# Shaping a nanobody against a bacterial UPF0033 protein

A cysteine sits in a loop of this target, with a proline beside it and helices nearby bearing both greasy and charged side chains. The target is a bacterial UPF0033 domain-containing protein, and the binder was a 124-residue nanobody.

Target sequence: MLLIYLYVKFYFDKVEFTIPSGLLALIRRVDKETGMADIKPDKVLDVRGLKCPMPLVKVRQSLRNMHSGEVLEIVADDITTKSTFAAYLKHSGDELLELDEAGEEIRYYIRKK

Starting nanobody: QVQLVESGGGLVQAGGSLRLSCAASERADSIFVMGWFRQAPGKEREFVAAIYFKIDVTDYADSVKGRFTISRDNNKNTISLQMNSLKPEDTAVYYCAAILEDDDEDDDDELRHWGQGTQVTVSS

A model of the two together, with the target as the first chain:
Amino acid sequence: MLLIYLYVKFYFDKVEFTIPSGLLALIRRVDKETGMADIKPDKVLDVRGLKCPMPLVKVRQSLRNMHSGEVLEIVADDITTKSTFAAYLKHSGDELLELDEAGEEIRYYIRKK
Amino acid sequence: QVQLVESGGGLVQAGGSLRLSCAASERADSIFVMGWFRQAPGKEREFVAAIYFKIDVTDYADSVKGRFTISRDNNKNTISLQMNSLKPEDTAVYYCAAILEDDDEDDDDELRHWGQGTQVTVSS
Repeated sequence: MLLIYLYVKFYFDKVEFTIPSGLLALIRRVDKETGMADIKPDKVLDVRGLKCPMPLVKVRQSLRNMHSGEVLEIVADDITTKSTFAAYLKHSGDELLELDEAGEEIRYYIRKK
Repeated sequence: QVQLVESGGGLVQAGGSLRLSCAASERADSIFVMGWFRQAPGKEREFVAAIYFKIDVTDYADSVKGRFTISRDNNKNTISLQMNSLKPEDTAVYYCAAILEDDDEDDDDELRHWGQGTQVTVSS
């Protein structure tokens, strides 16, 4: 999904490359449905500046202290959290709602199962 | 109450290899993560490698990727760090560290359990 956005934003002049209007509409619908600005977290955890393993340790601890259905927003700056958080969520069953990258920051929105 | 015992440090020439081991006094199913940190004189302690026991994920500092490998012994509370292609800048005291499943980490950003450290010296 993010790669589709980057593709559209870094516009190509090539005449031979076209996006069917139906696909473009689907891309726009997915963007709106991922509405990252509309997710209201119940708790915010800042793990920027922390080194492995502390980001995942703190995420695990926060989720254990939350109720089912609550949303945790995590602000990270370590790219390795993408893989370690994904593996942990697969194990824990908690749901990744959204992942947003802006500059050097990565924001995760996780729903406690 | 958990004890971590490192071994395998020593003196080696640049380009050489060493294997570190760390044995924990706790059962494997009580461990969330174990790993290695190092501290050179006059520098802050830095992360080297970690292995998450429950999810079988390993993670490495950029400076050691491709040269160091962390592993755990099956059915044992022991981790190893295979260090290949060693450089003088790898010279440090290497510490084993752990976080247990029942550890409470709400009040600090530090790992709870540390070994005494083992010296690794890489000569040119």

Every structure and outcome here came from a model's prediction, with nothing measured at the bench. Each mutant was built on the best design so far, called the parent, and compared with it. Numbering runs sequentially along each chain rather than following an antibody scheme, and residues belong to the nanobody unless marked as the target's.

## Glu105 to Asn

Glu105, in the CDR3 loop, rested against target Val57 and Gln61. With Asn in its place, predicted binding was stronger, and this mutant became the parent. Asn105 stayed against target Val57 and formed a backbone hydrogen bond with target Gln61. A shorter, neutral side chain may have settled more easily in this very acidic loop.

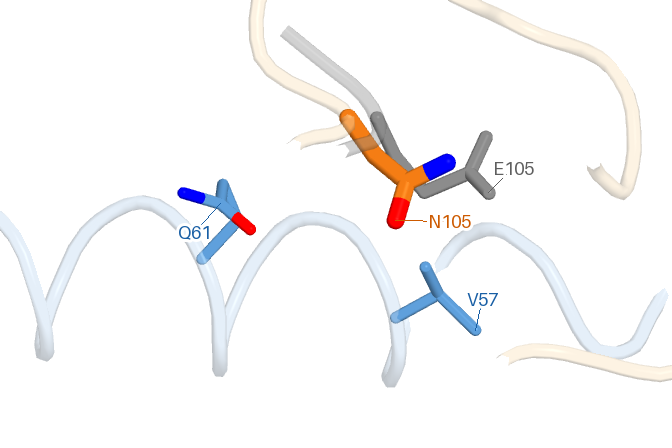
Glu105 to Asn beside target Val57 and Gln61, with the old side chain gray, the new one orange and target residues blue. The close-ups each come from a single predicted structure, whose polar contacts are dashed; the text follows the consensus of the predictions, so the two can differ.

## Tyr52 to Leu

Tyr52, in CDR2, lay against target Pro53 and Leu56. The Leu mutant was expected to be a much weaker binder and was dropped. The model could not place it with confidence, leaving no contacts to interpret. Aromatic rings often stack well on proline, so the missing ring was a plausible cause.

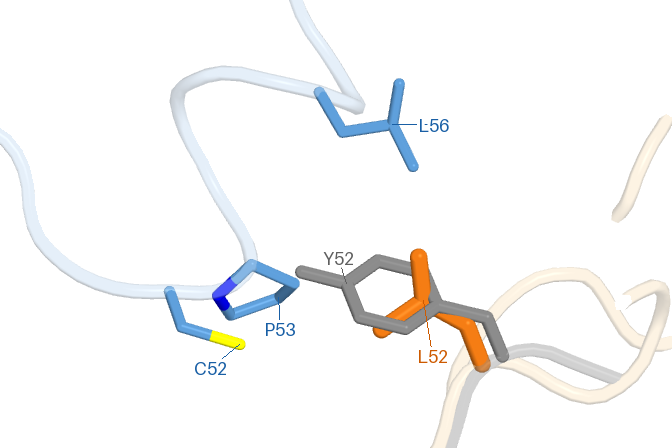
Tyr52 to Leu near target Cys52, Pro53 and Leu56.

## Val57 to Leu, Ile99 to Asn and Arg112 to Leu

In CDR2, Val57 only grazed target Thr84 and Ala87. In CDR3, Ile99 touched target Val57, and Arg112 had no lasting contact. Together, the substitutions were predicted to strengthen binding, and all three were carried forward.

Leu57 settled on target Thr84, Asn99 remained against target Val57, and Leu112 found target Met54. CDR3 also gained hydrogen bonds to target Arg60 and Asn65 while losing polar links to target Lys58. Better hydrophobic coverage may have helped, but this mutant could not apportion the credit.

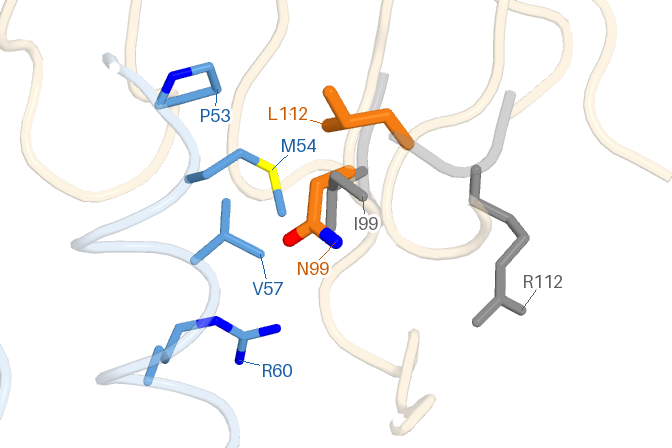
Ile99 to Asn and Arg112 to Leu, with target Pro53, Met54, Val57 and Arg60.

## Asn99 to Val

The newly installed Asn99 leaned on target Val57. Replacing it with Val made the nanobody far less likely to bind, by the model, so Asn stayed. Val kept that contact, but despite gains elsewhere, Phe32 lost target Tyr88, Tyr52 lost target Cys52 and Ile55 lost target Ala87. The branched, greasy side chain may have shifted how the whole nanobody sat.

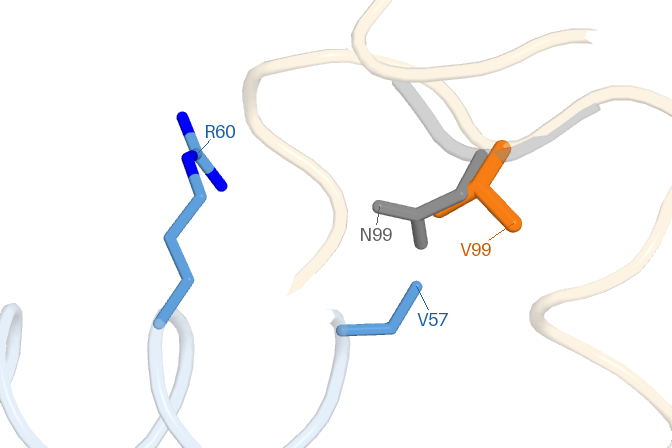
Asn99 to Val beside target Val57 and Arg60.

## Tyr52 to Arg

In this parent, Tyr52 covered target Cys52, Pro53 and Leu56. Predicted binding was much weaker with Arg, and Tyr was retained. Arg52 reached target Leu56 and Thr84 but left the cysteine and proline. A flexible, charged chain was probably a poor replacement for a flat ring on this nonpolar patch.

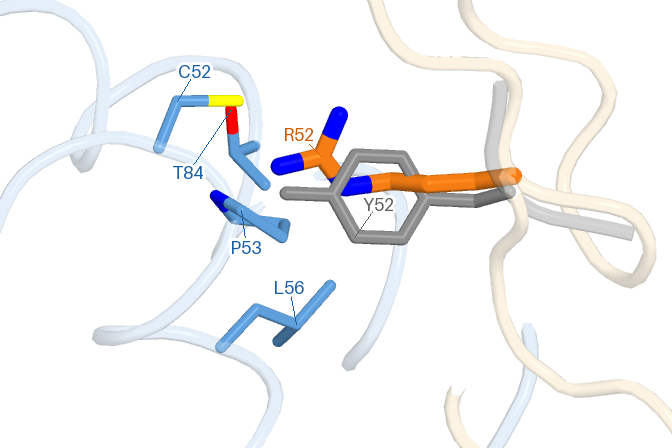
Tyr52 to Arg among target Cys52, Pro53, Leu56 and Thr84.

## Asp59 to His

Asp59, in CDR2, touched target Cys52. His left predicted binding about the same and was not adopted. It kept the cysteine contact and added target Thr80, while Tyr52 slipped off the cysteine. The extra reach brought no evident benefit.

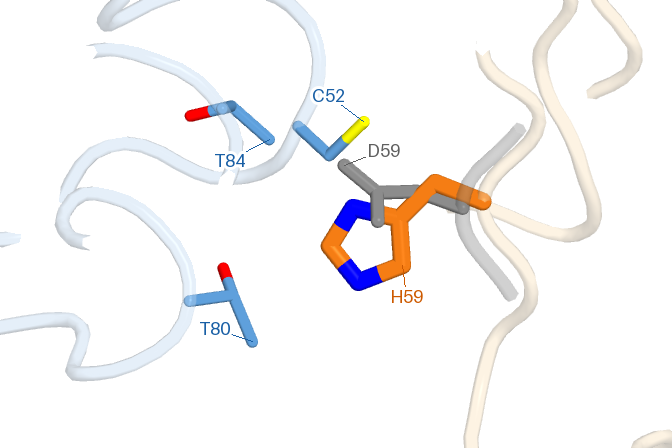
Asp59 to His near target Cys52, Thr80 and Thr84.

## Phe32 to Leu

Phe32, in CDR1, nestled among target Leu56, Val57, Arg60 and Tyr88. Changing it to Leu was expected to hurt badly, and the parent stood. Leu32 held on to target Val57 and Arg60 but lost the other two, and the salt bridge from Glu101 to target Arg60 disappeared. Leu seemed too small to span the space between the helices.

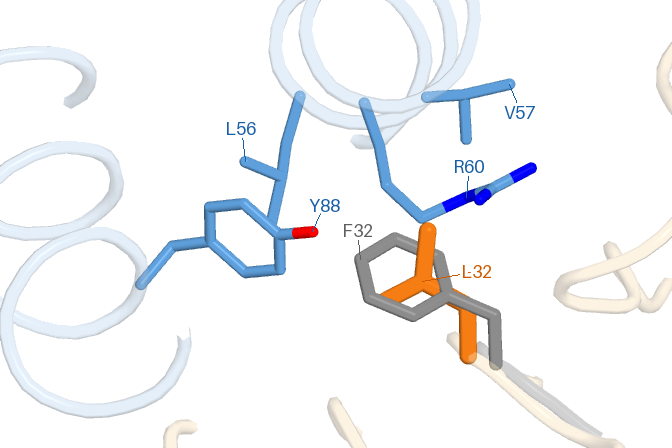
Phe32 to Leu among target Leu56, Val57, Arg60 and Tyr88.

## Leu111 to Tyr

Leu111, in CDR3, lay on target Met54 and Val57. The Tyr mutant was expected to be a weaker binder and was set aside. Tyr111 traded target Val57 for Lys58, and Asp104 lost its hold on target Gln61 and Asn65. The bulkier ring may have nudged CDR3 out of place.

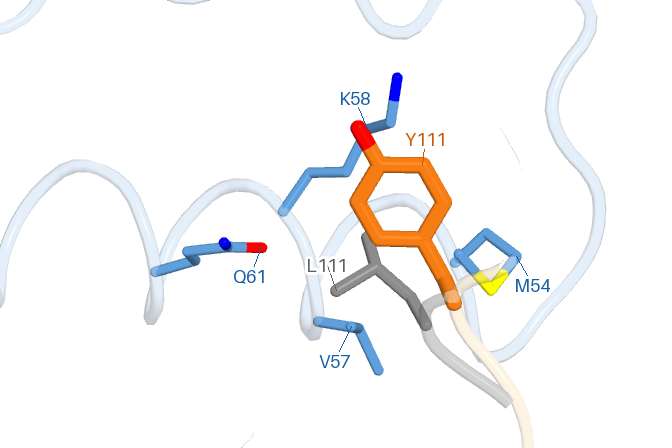
Leu111 to Tyr with target Met54, Val57, Lys58 and Gln61.

## Lys54 to Ala

Lys54, in CDR2, met target His91. Trimming it to Ala made little difference to predicted binding, and the parent kept Lys. Ala still touched the histidine, suggesting that the long chain and its charge contributed little.

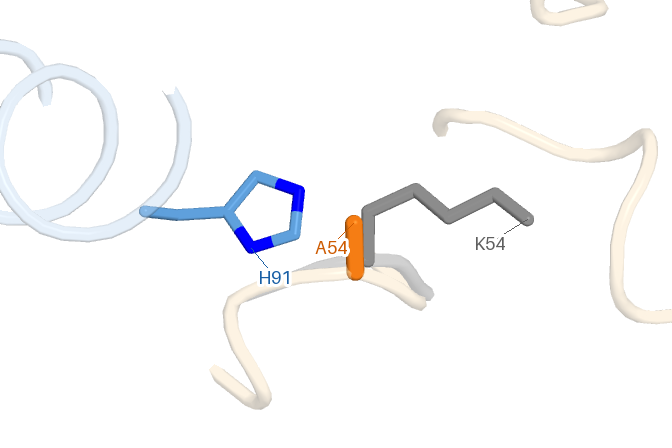
Lys54 to Ala beside target His91.

## Phe32 to Tyr

This substitution added a hydroxyl to the ring lying among target Leu56, Val57, Arg60 and Tyr88. It was predicted to weaken binding, so Phe remained. Tyr32 touched only target Arg60. The mostly hydrophobic recess probably had neither room nor a partner for the hydroxyl.

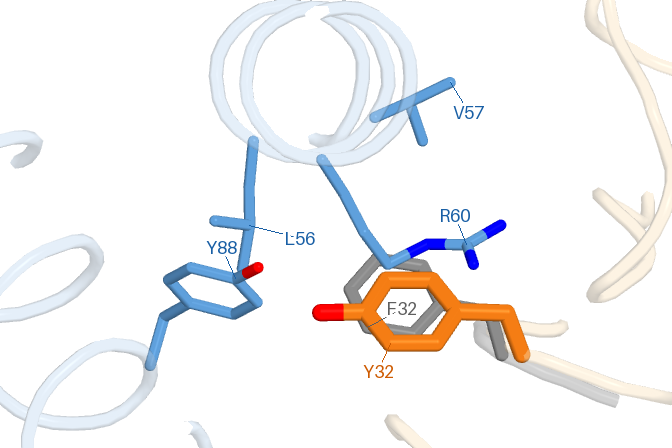
Phe32 to Tyr among target Leu56, Val57, Arg60 and Tyr88.

## Asp59 to Asn

Here Asp59, still against target Cys52, became its neutral counterpart. The mutant was more likely to bind, by the model, and took over as parent. Asn59 kept the same contact while Tyr52 lost the cysteine, so the contacts did not explain the gain. Since His had made no difference, shedding the charge may have helped only when the side chain stayed small.

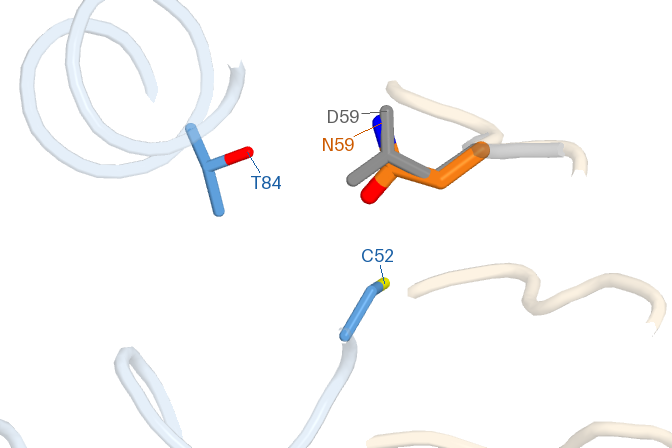
Asp59 to Asn near target Cys52 and Thr84.

## Tyr52 to Ile, Asn105 to Asp and Asp108 to Asn

Tyr52 lay on target Pro53 and Leu56, Asn105 had its backbone hydrogen bond with target Gln61, and Asp108 in CDR3 now formed a salt bridge with target Lys58. Predicted binding fell steeply for the combination, and none of it was kept.

Ile52 touched target Leu56 and Thr84 but missed the proline, while Asp105 and Asn108 made no stable contacts. Losing the ring fitted the earlier results at position 52, although the lost polar links could also have mattered.

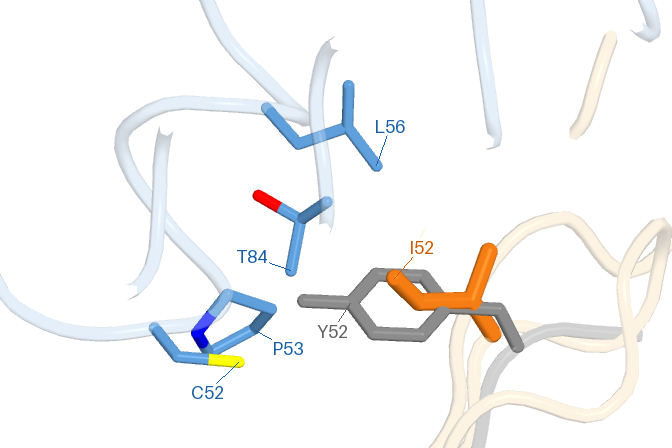
Tyr52 to Ile among target Cys52, Pro53, Leu56 and Thr84.

## Ile55 to Val, Asp103 to Glu and Asp108 to Val

Ile55, in CDR2, contacted target Ala87, Tyr88 and His91. In CDR3, Asp103 made a backbone hydrogen bond with target Arg64, and Asp108 paired with target Lys58. This set was expected to hurt, and the parent was unchanged.

Val55 no longer reached target Ala87, Glu103 merely brushed target Gln61, and Val108 exchanged the salt bridge for contact with target Leu50 and Met54. Any of these changes could have been responsible.

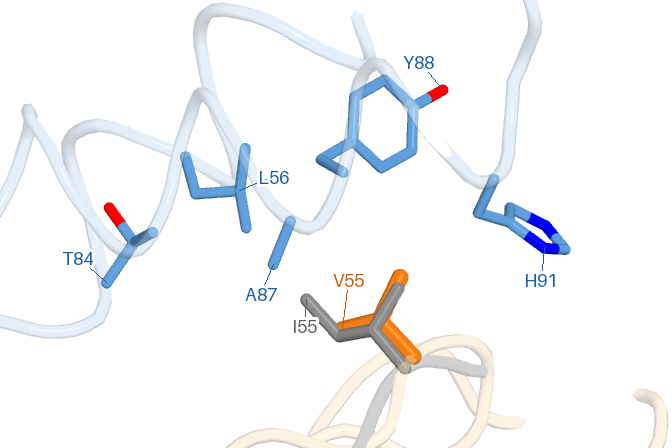
Ile55 to Val with target Leu56, Thr84, Ala87, Tyr88 and His91.

## Tyr52 to Phe, Leu111 to Pro and Leu112 to Gln

Tyr52 touched target Pro53 and Leu56, Leu111 touched target Met54 and Val57, and Leu112 also met that methionine. With all three replaced, predicted binding held roughly level, and the parent was retained.

Phe52 covered target Cys52, Pro53 and Leu56, Pro111 sat on target Pro53 and Met54, and Gln112 lost steady contact. The ring at position 52 appeared to matter more than its hydroxyl, though gains and losses among the substitutions could have cancelled.

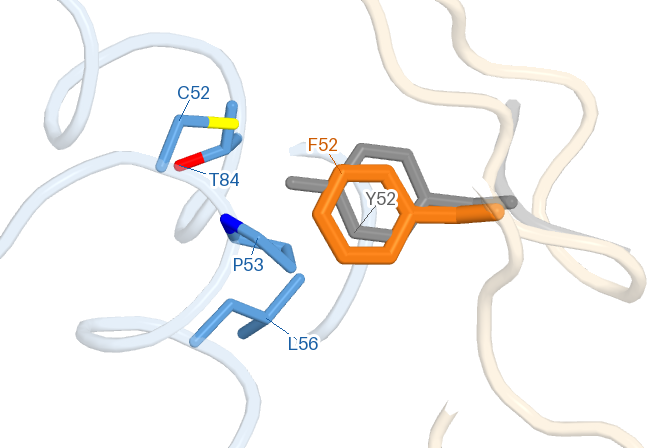
Tyr52 to Phe among target Cys52, Pro53, Leu56 and Thr84.

## Asn99 to Ile

This substitution returned Asn99, against target Val57, to the starting residue. The result was expected to be a far weaker binder and was discarded. Ile kept the local contact, but Phe32 lost target Tyr88, as it had with Val99, and CDR3 lost a hydrogen bond to target Arg64 while gaining a salt bridge to it. This isolated reversal suggested that Asn99 had contributed to the earlier combined gain.

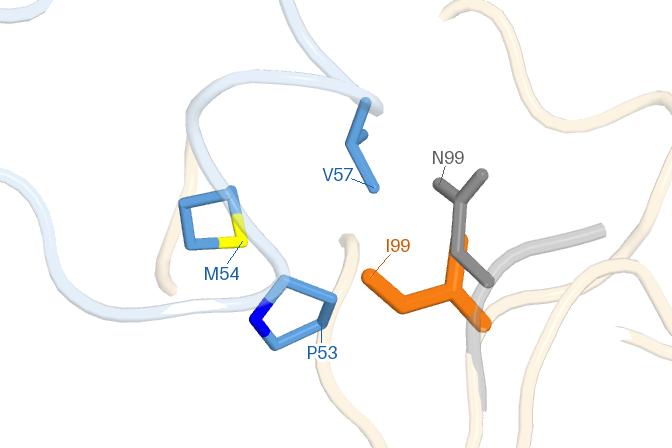
Asn99 to Ile near target Pro53, Met54 and Val57.

## Asn99 to Glu

Next, the Asn beside target Val57 gave way to a longer, charged side chain. Predicted binding was weaker, and Asn stayed. Glu99 kept that contact and gained a salt bridge to target Arg60, but Phe32 lost target Val57 and Glu101 lost its backbone hydrogen bond with target Arg64. Taken with Val and Ile, this suggested that a small, neutral, polar residue best preserved the neighboring contacts.

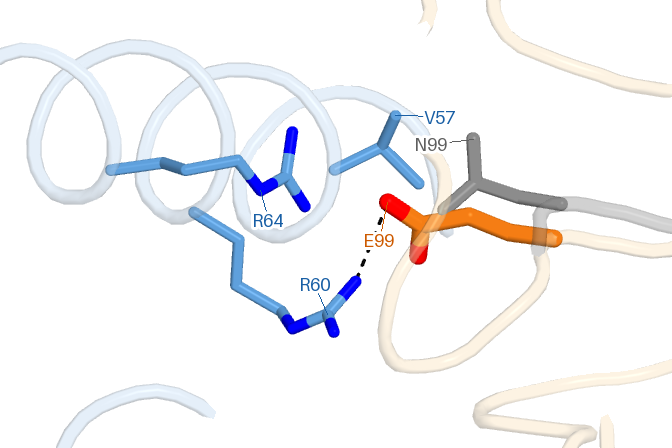
Asn99 to Glu with target Val57, Arg60 and Arg64.

## The resulting design

The best design was the Asp59 to Asn mutant, which also carried Val57 to Leu, Ile99 to Asn, Glu105 to Asn and Arg112 to Leu. Its predicted binding was far stronger than the starting nanobody's, and its interface was modelled with confidence.

Final nanobody: QVQLVESGGGLVQAGGSLRLSCAASERADSIFVMGWFRQAPGKEREFVAAIYFKIDLTNYADSVKGRFTISRDNNKNTISLQMNSLKPEDTAVYYCAANLEDDDNDDDDELLHWGQGTQVTVSS

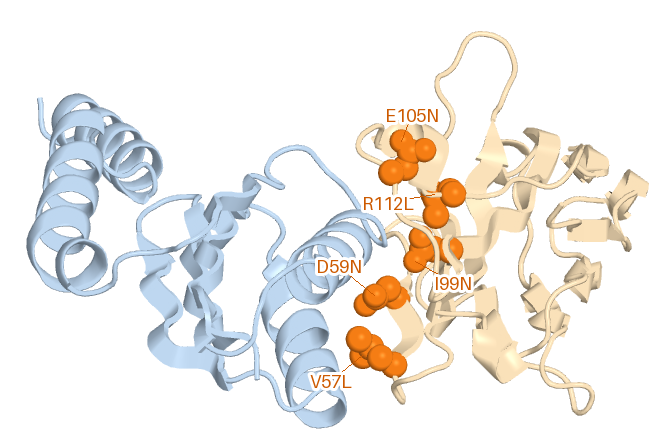
The final complex, with the target pale blue, the nanobody pale orange and side chains that differ from the start as orange spheres.

## What this target wants from a binder

The predictions favored two aromatic anchors: Phe32 among target Leu56, Val57, Arg60 and Tyr88, and Tyr52, or possibly Phe, over target Pro53 and Leu56. Around them, the best model placed medium-sized hydrophobic residues, with Ile55 and Leu57 on the target helix bearing Thr84 and Tyr88, and Leu111 and Leu112 at target Met54. Their individual contributions were less certain.

Small, neutral Asn was favored at positions 59, 99 and 105, whereas position 54 tolerated Ala. The modelled polar rim paired Glu101 with target Arg60 and Asp108 with target Lys58, while Asp103 and Asp104 formed hydrogen bonds with target Arg64 and Asn65.

The predictions argued against a nonaromatic residue at 52, Leu or Tyr at 32, a bulky ring at 111, and Val, Ile or Glu at 99. Even a new salt bridge was not expected to pay off when the contacts around it gave way.